Designing a minibinder against a GldM C-terminal domain-containing protein

The target was a gliding motility-associated GldM C-terminal domain-containing protein from a Sphingobacteriaceae bacterium, possibly a single domain of it. Its site consisted mostly of loops, with a few strand residues, and mixed greasy side chains with lysines and glutamates.

Target sequence: MKKLVLISCFLFLATNNFAQTTKIKIKKAEPMAKVTLACIDTGIVQLSKILADKKLVIANNKFKLKIYSYEAVITGDSVVSIYEGKNELLPKEMIDRLTNQTSDIDLVIKITRILAYNEFNETINLNEVNLKVIK

The starting design was a helical minibinder of 76 residues: QSINELAEEFLQFKQRYPQQLADPAGTPRRLRRRILREARRHGRAFNRWLMKNPNEEAYAVFEEIRAIIAALEAAQ

Co-folded model of the target and the binder:
Amino acid sequence: MKKLVLISCFLFLATNNFAQTTKIKIKKAEPMAKVTLACIDTGIVQLSKILADKKLVIANNKFKLKIYSYEAVITGDSVVSIYEGKNELLPKEMIDRLTNQTSDIDLVIKITRILAYNEFNETINLNEVNLKVIK
Amino acid sequence: QSINELAEEFLQFKQRYPQQLADPAGTPRRLRRRILREARRHGRAFNRWLMKNPNEEAYAVFEEIRAIIAALEAAQ
């Protein structure tokens, strides 16, 4: 059976089945789309894990979201570095800053104002990323 | 807006255009474009709700909306 025929059958069946329902069961569940860096959104991470991927990843991206904007801030003992992201990749300047870190001082990376387009070209606000970075 | 209200609005949309959804290519172009705009509105509403409220049954409806949109776009 061709995919097109199967889609048509599902559409017909779904239309008929849903015509009888007026209630969708609501269950608590984890958010479907979660932005991560080095596989987590919050917590402690090794610098090498960030440098291995150098990008934000949307876990469970069932909505075809594409990141187009965010702010990334690195803080340490006395220096605040601010970067603007334009896609899922970390900015080159931010990567250079992290690569050139020579001290063992723990850094904090906060990524905020993460914006993505969905498949309907709407802007969607995504969760923040808050990491403590150790060597 | 509650998911049951969204589902009812989508049901009413499907009941309004049964022949057109069954045969998008045979639907006049101006009407097909109108139906496509309406279908996309329902898709946006379900997407927004699902982003806050993961739900397998609502996602199945969202996939149906995606299929309707794809069929209408293919007929353009």

All structures and binding effects described here were predicted, not measured. Each candidate was built from, and compared with, the best design so far, called the parent. Substitutions always refer to the binder.

The N4Q variant was predicted to bind about as well as the parent and was not kept. In helix 1, N4 had rested against target T22 and K23 and hydrogen-bonded to the backbone of target I24. The longer glutamine held no steady contact, suggesting that these interactions were dispensable.

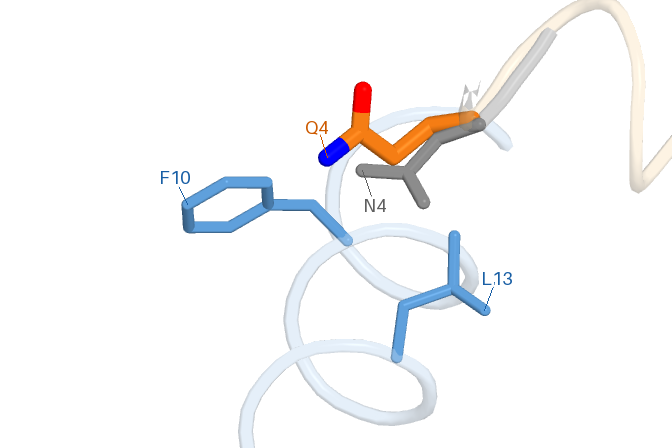
N4Q near target F10 and L13, with the old binder laid onto the new pose, the old side chain gray, the new one orange and target residues blue. Dashes in these pictures mark polar contacts in a single prediction; a bond that most other predictions lack is treated as absent in the text.

For L50Y with F62W, the call was a large drop in predicted binding. L50 in helix 3 and F62 in helix 4 had both leaned on target F63, with F62 also reaching target F120. The variant could not be placed reliably and was discarded. Either larger ring may have crowded this hydrophobic patch.

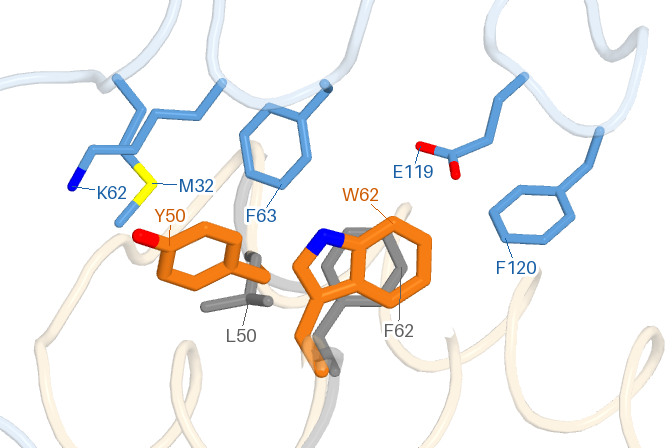
F62W and L50Y laid onto the earlier pose, with target M32, K62, F63, E119 and F120.

The pair G43V and E64F greatly weakened modelled binding and was dropped. G43 in helix 3 had only grazed target F120, and E64 in helix 4 had no lasting partner. No dependable pose emerged. Valine might not fit where glycine had approached the target, but the sparse contacts left the cause open.

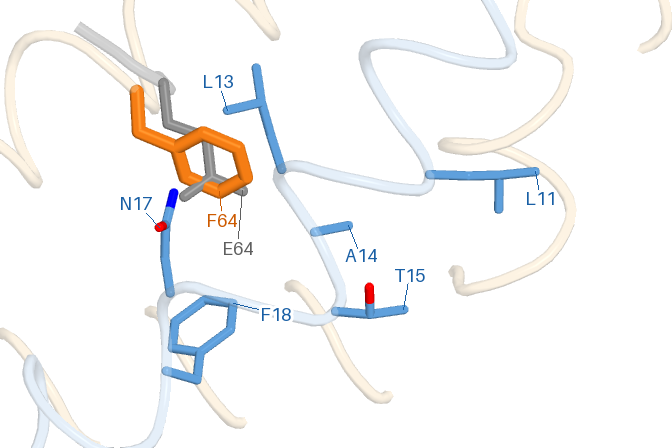
E64F with target L11, L13, A14, T15, N17 and F18.

K14S seemed inconsequential for predicted binding, so the parent stayed. The helix 1 lysine had merely brushed target F18, and serine made no steady contact, as fits a position at the margin of the interface.

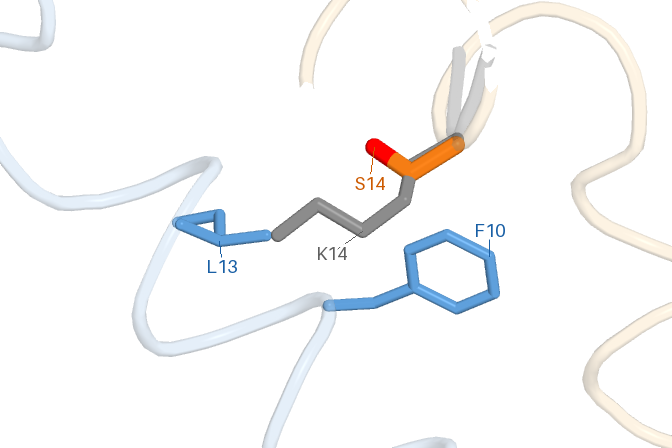
K14S near target F10 and L13, with the old binder laid onto the new pose.

The computed verdict on N47F was improved binding, and this candidate became the parent. In helix 3, asparagine had lain against target F63 and F120. Phenylalanine kept F63 and traded F120 for target L65, N118 and I124, while binder E56 gained a salt bridge to target K62. A large nonpolar ring probably filled this mostly greasy surface better than a small polar amide.

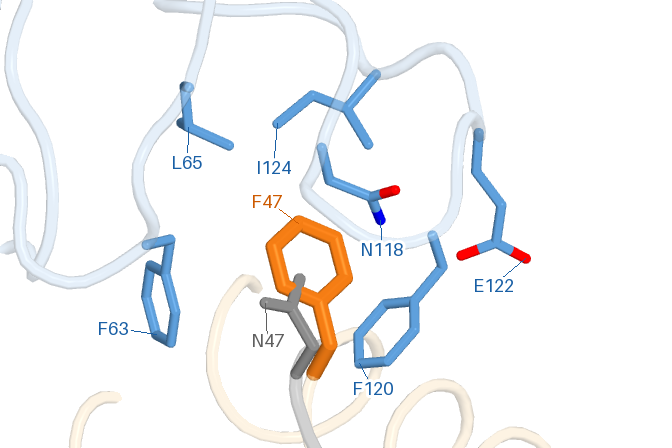
N47F with target F63, L65, N118, F120, E122 and I124.

The variant with R40D and I69Y was expected to bind worse and was set aside. Position 40 in helix 3 skimmed target F120 before and after, while tyrosine lost the faint touch that I69 in helix 4 had made there. Binder F47 gained contact with that ring. Aspartate might be unwelcome near the target's glutamates, but neither substitution was isolated.

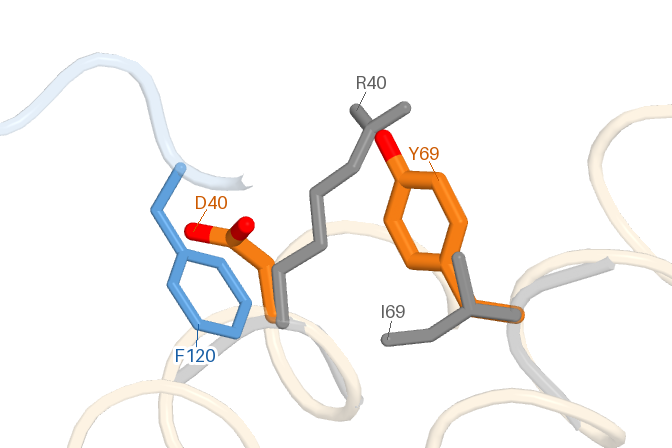
R40D and I69Y near target F120, with the old binder laid onto the new pose.

With R66Q and I69L, both in helix 4, predicted binding was sharply down, and the parent stood. R66 had formed a salt bridge with target E119 and a hydrogen bond to the backbone of target K62, despite the like charge of target K64 nearby. Glutamine hydrogen-bonded to E119 but lost both of those links, and the bridge from binder E56 also disappeared. Leucine made fuller contact with target F120 than isoleucine had, so the lost arginine seemed the likelier cause.

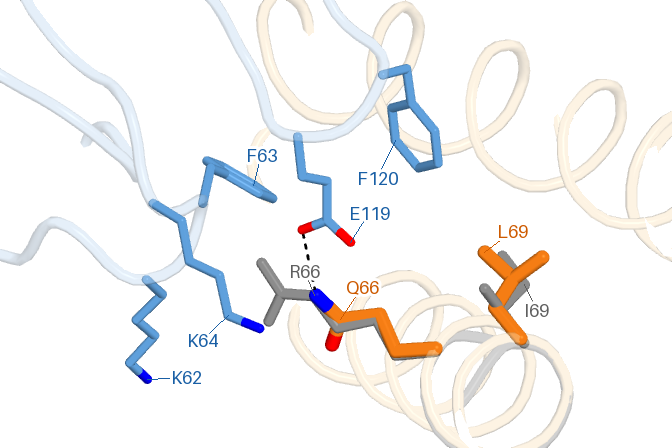
R66Q and I69L with target K62, F63, K64, E119 and F120.

A7Y left modelled binding essentially unchanged and was not adopted. The helix 1 alanine had just reached target T22, whereas tyrosine settled against target I24. Binder N4 gained contact with target K23, but binder P54 lost target E30 and M32, so gains and losses may have cancelled.

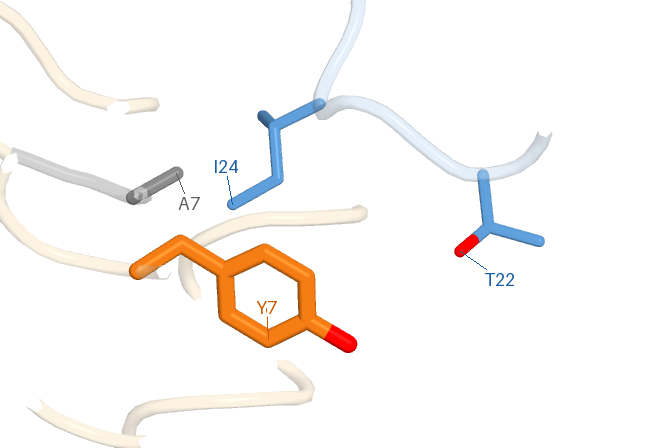
A7Y with target T22 and I24.

R40Q appeared neutral for predicted binding and was not retained. Both side chains only glanced off target F120 from helix 3, although the pose shifted. A positive charge was apparently unnecessary here, so its removal alone was unlikely to explain the result of R40D with I69Y.

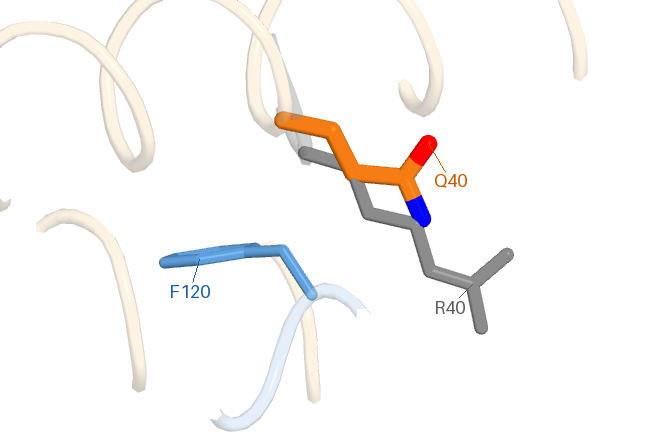
R40Q beside target F120.

For Y59F, the predicted verdict was stronger binding, making it the new parent. Both rings, in helix 4, lay against target M32, K62 and F63, but only tyrosine hydrogen-bonded to the K62 backbone. Binder N4 gained target K23, while binder P54 lost M32 and binder E56 lost its salt bridge. These changes did not readily explain the gain, though burying a ring without a hydroxyl may have cost less in lost hydration.

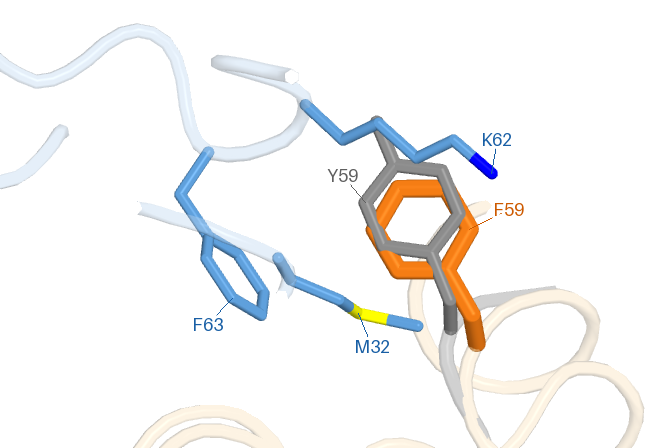
Y59F with target M32, K62 and F63.

The candidate carrying L11F and R66V was predicted to bind far worse and was rejected. In helix 1, phenylalanine lost the contact L11 had made with target F18. In helix 4, valine still touched target E119 but could supply neither the salt bridge nor the hydrogen bond to target K62, and binder F62 lost E119. This again pointed to the arginine, though another substitution had again accompanied its loss.

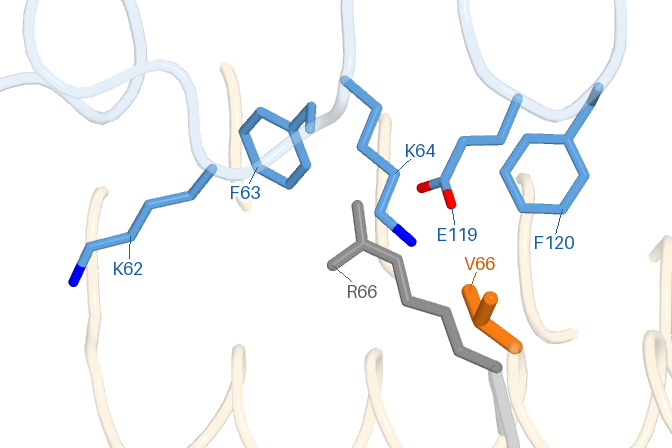
R66V with target K62, F63, K64, E119 and F120.

The computed call on Q19N with F62M was much weaker binding, and neither was kept. Position 19 in helix 2 had no steady target contact in either form. Methionine retained target F63 and F120 but lost target E119, and binder R44 lost its salt bridge to target E122. Although binder F47 and I69 gained contact with F120, a flexible chain may have been a poor replacement for a flat ring between aromatic neighbours.

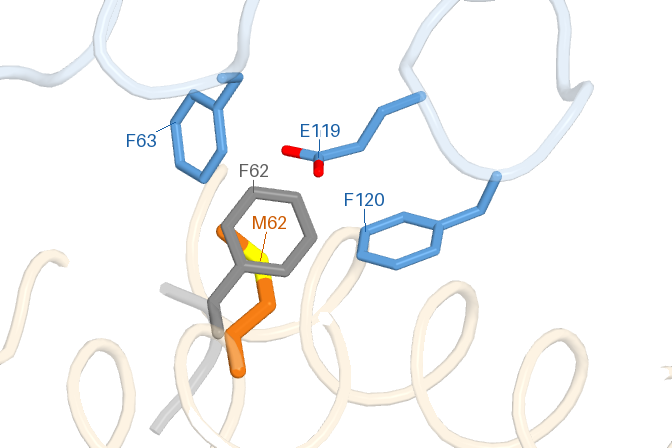
F62M with target F63, E119 and F120.

Combining F10L and N55V weakened predicted binding, leaving the parent in place. Position 10 in helix 1 made no lasting target contact either way. N55, in the loop between helices 3 and 4, had hydrogen-bonded to the backbone of target K25, which a valine side chain cannot do; valine only brushed target M32. The pose shifted and binder N4 lost its hold. The asparagine may have helped position the binder, though F10L could have disturbed the fold.

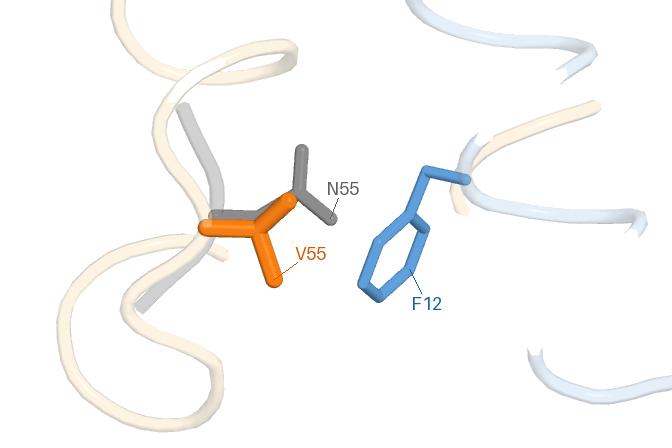
N55V near target F12, with the old binder laid onto the new pose.

F59E looked strongly unfavorable to modelled binding and was discarded. Glutamate formed a salt bridge with target K62 but gave up the ring's packing against target M32, K62 and F63. Binder F62 and R66 also lost packing with target E119. Since this substitution came alone, it was good evidence that an ion pair could not replace hydrophobic coverage at this helix 4 position.

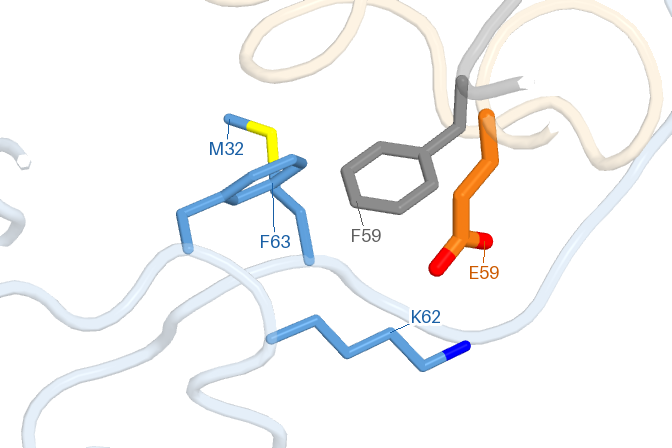
F59E with target M32, K62 and F63.

The predicted verdict on P18K with L50V was reduced binding, so neither was carried forward. Position 18 in helix 2 stayed clear of the target. Valine at position 50 kept target F63 and added target M32, and binder E8 picked up target T22, so the contacts did not explain the decline. Valine suits helices less well than leucine, and replacing proline might also have altered the fold.

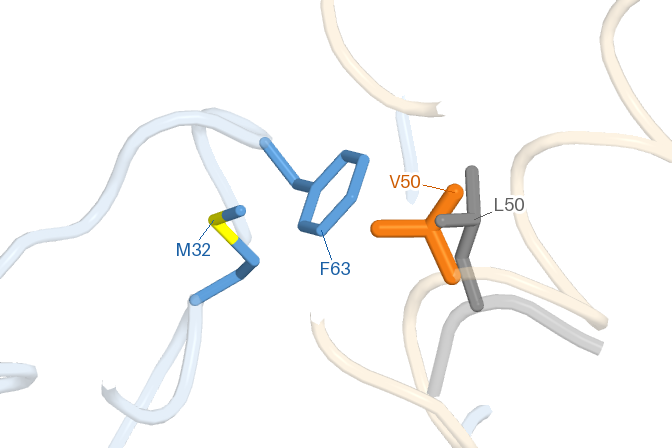
L50V with target M32 and F63.

The variant combining A7Y and R48H was predicted to bind better and became the parent. Tyrosine in helix 1 turned alanine's faint contacts with target T22 and I24 into packing against I24. In helix 3, histidine exchanged arginine's salt bridge to target E122 for a hydrogen bond and close contact with that residue, while binder M51 gained target A33. A7Y alone had been neutral, which hinted at a role for histidine, but that was in an earlier parent, and the two may have worked together.

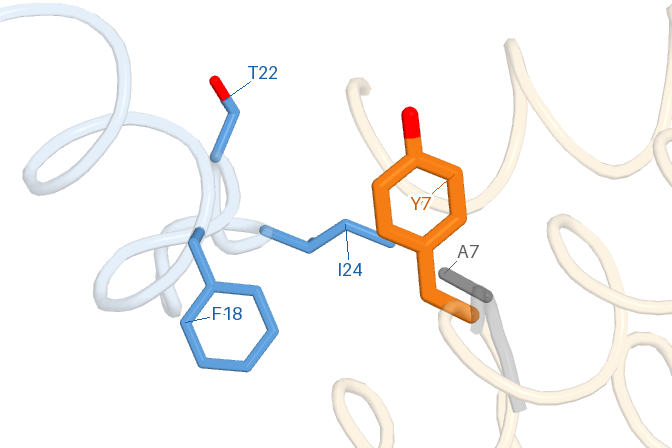
A7Y with target F18, T22 and I24.

For A58S with F62G, both in helix 4, the call was a steep fall in predicted binding, and the parent was retained. Serine loosened alanine's contact with target I24, and glycine abandoned target F63, E119 and F120. Binder I3 also lost I24, and binder F47 slipped from target L65 and N118 toward F120. Removing the ring probably left a gap, and glycine may have destabilized the helix, though serine could have contributed.

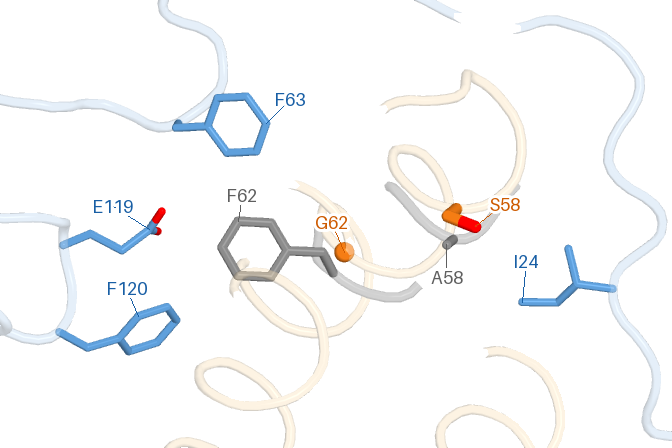
F62G and A58S with target I24, F63, E119 and F120.

The best design carried A7Y, N47F, R48H and Y59F. It was predicted to bind far better than the start, with a confidently modelled interface.

Final sequence: QSINELYEEFLQFKQRYPQQLADPAGTPRRLRRRILREARRHGRAFFHWLMKNPNEEAFAVFEEIRAIIAALEAAQ

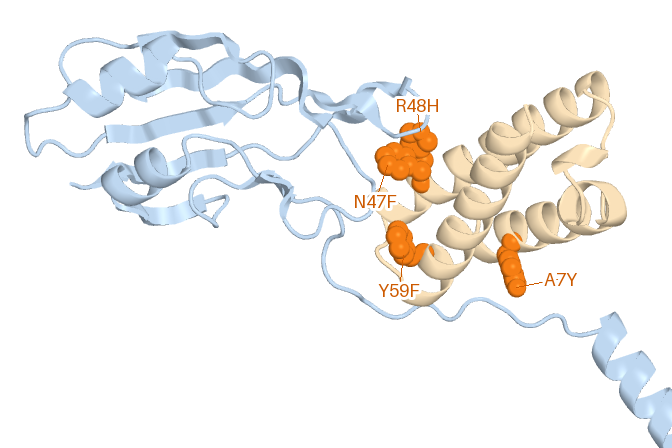
The final complex, with the target pale blue, the binder pale orange and side chains that differ from the start as orange spheres.

For this target, the predictions favored hydrophobic coverage around its F63, supplied by binder helices 3 and 4. The clearest preferences were for phenylalanine at binder position 47, reaching target L65 and I124, and at position 59, covering target M32 and F63. Binder F62 and L50 also seemed worth keeping, since larger and smaller replacements alike accompanied predicted losses, though always alongside another substitution.

Around that core, and also on evidence from paired substitutions, the predictions favored arginine at binder position 66 for target E119 and the K62 backbone, asparagine at 55 for the target K25 backbone, and histidine at 48 for target E122 together with tyrosine at 7 against target I24. Binder positions 4, 14 and 40 tolerated the neutral polar replacements tried. The predictions argued against trading the ring at 59 for a negative charge and, more tentatively, against crowding or hollowing out the aromatic core or removing the polar anchors beside it.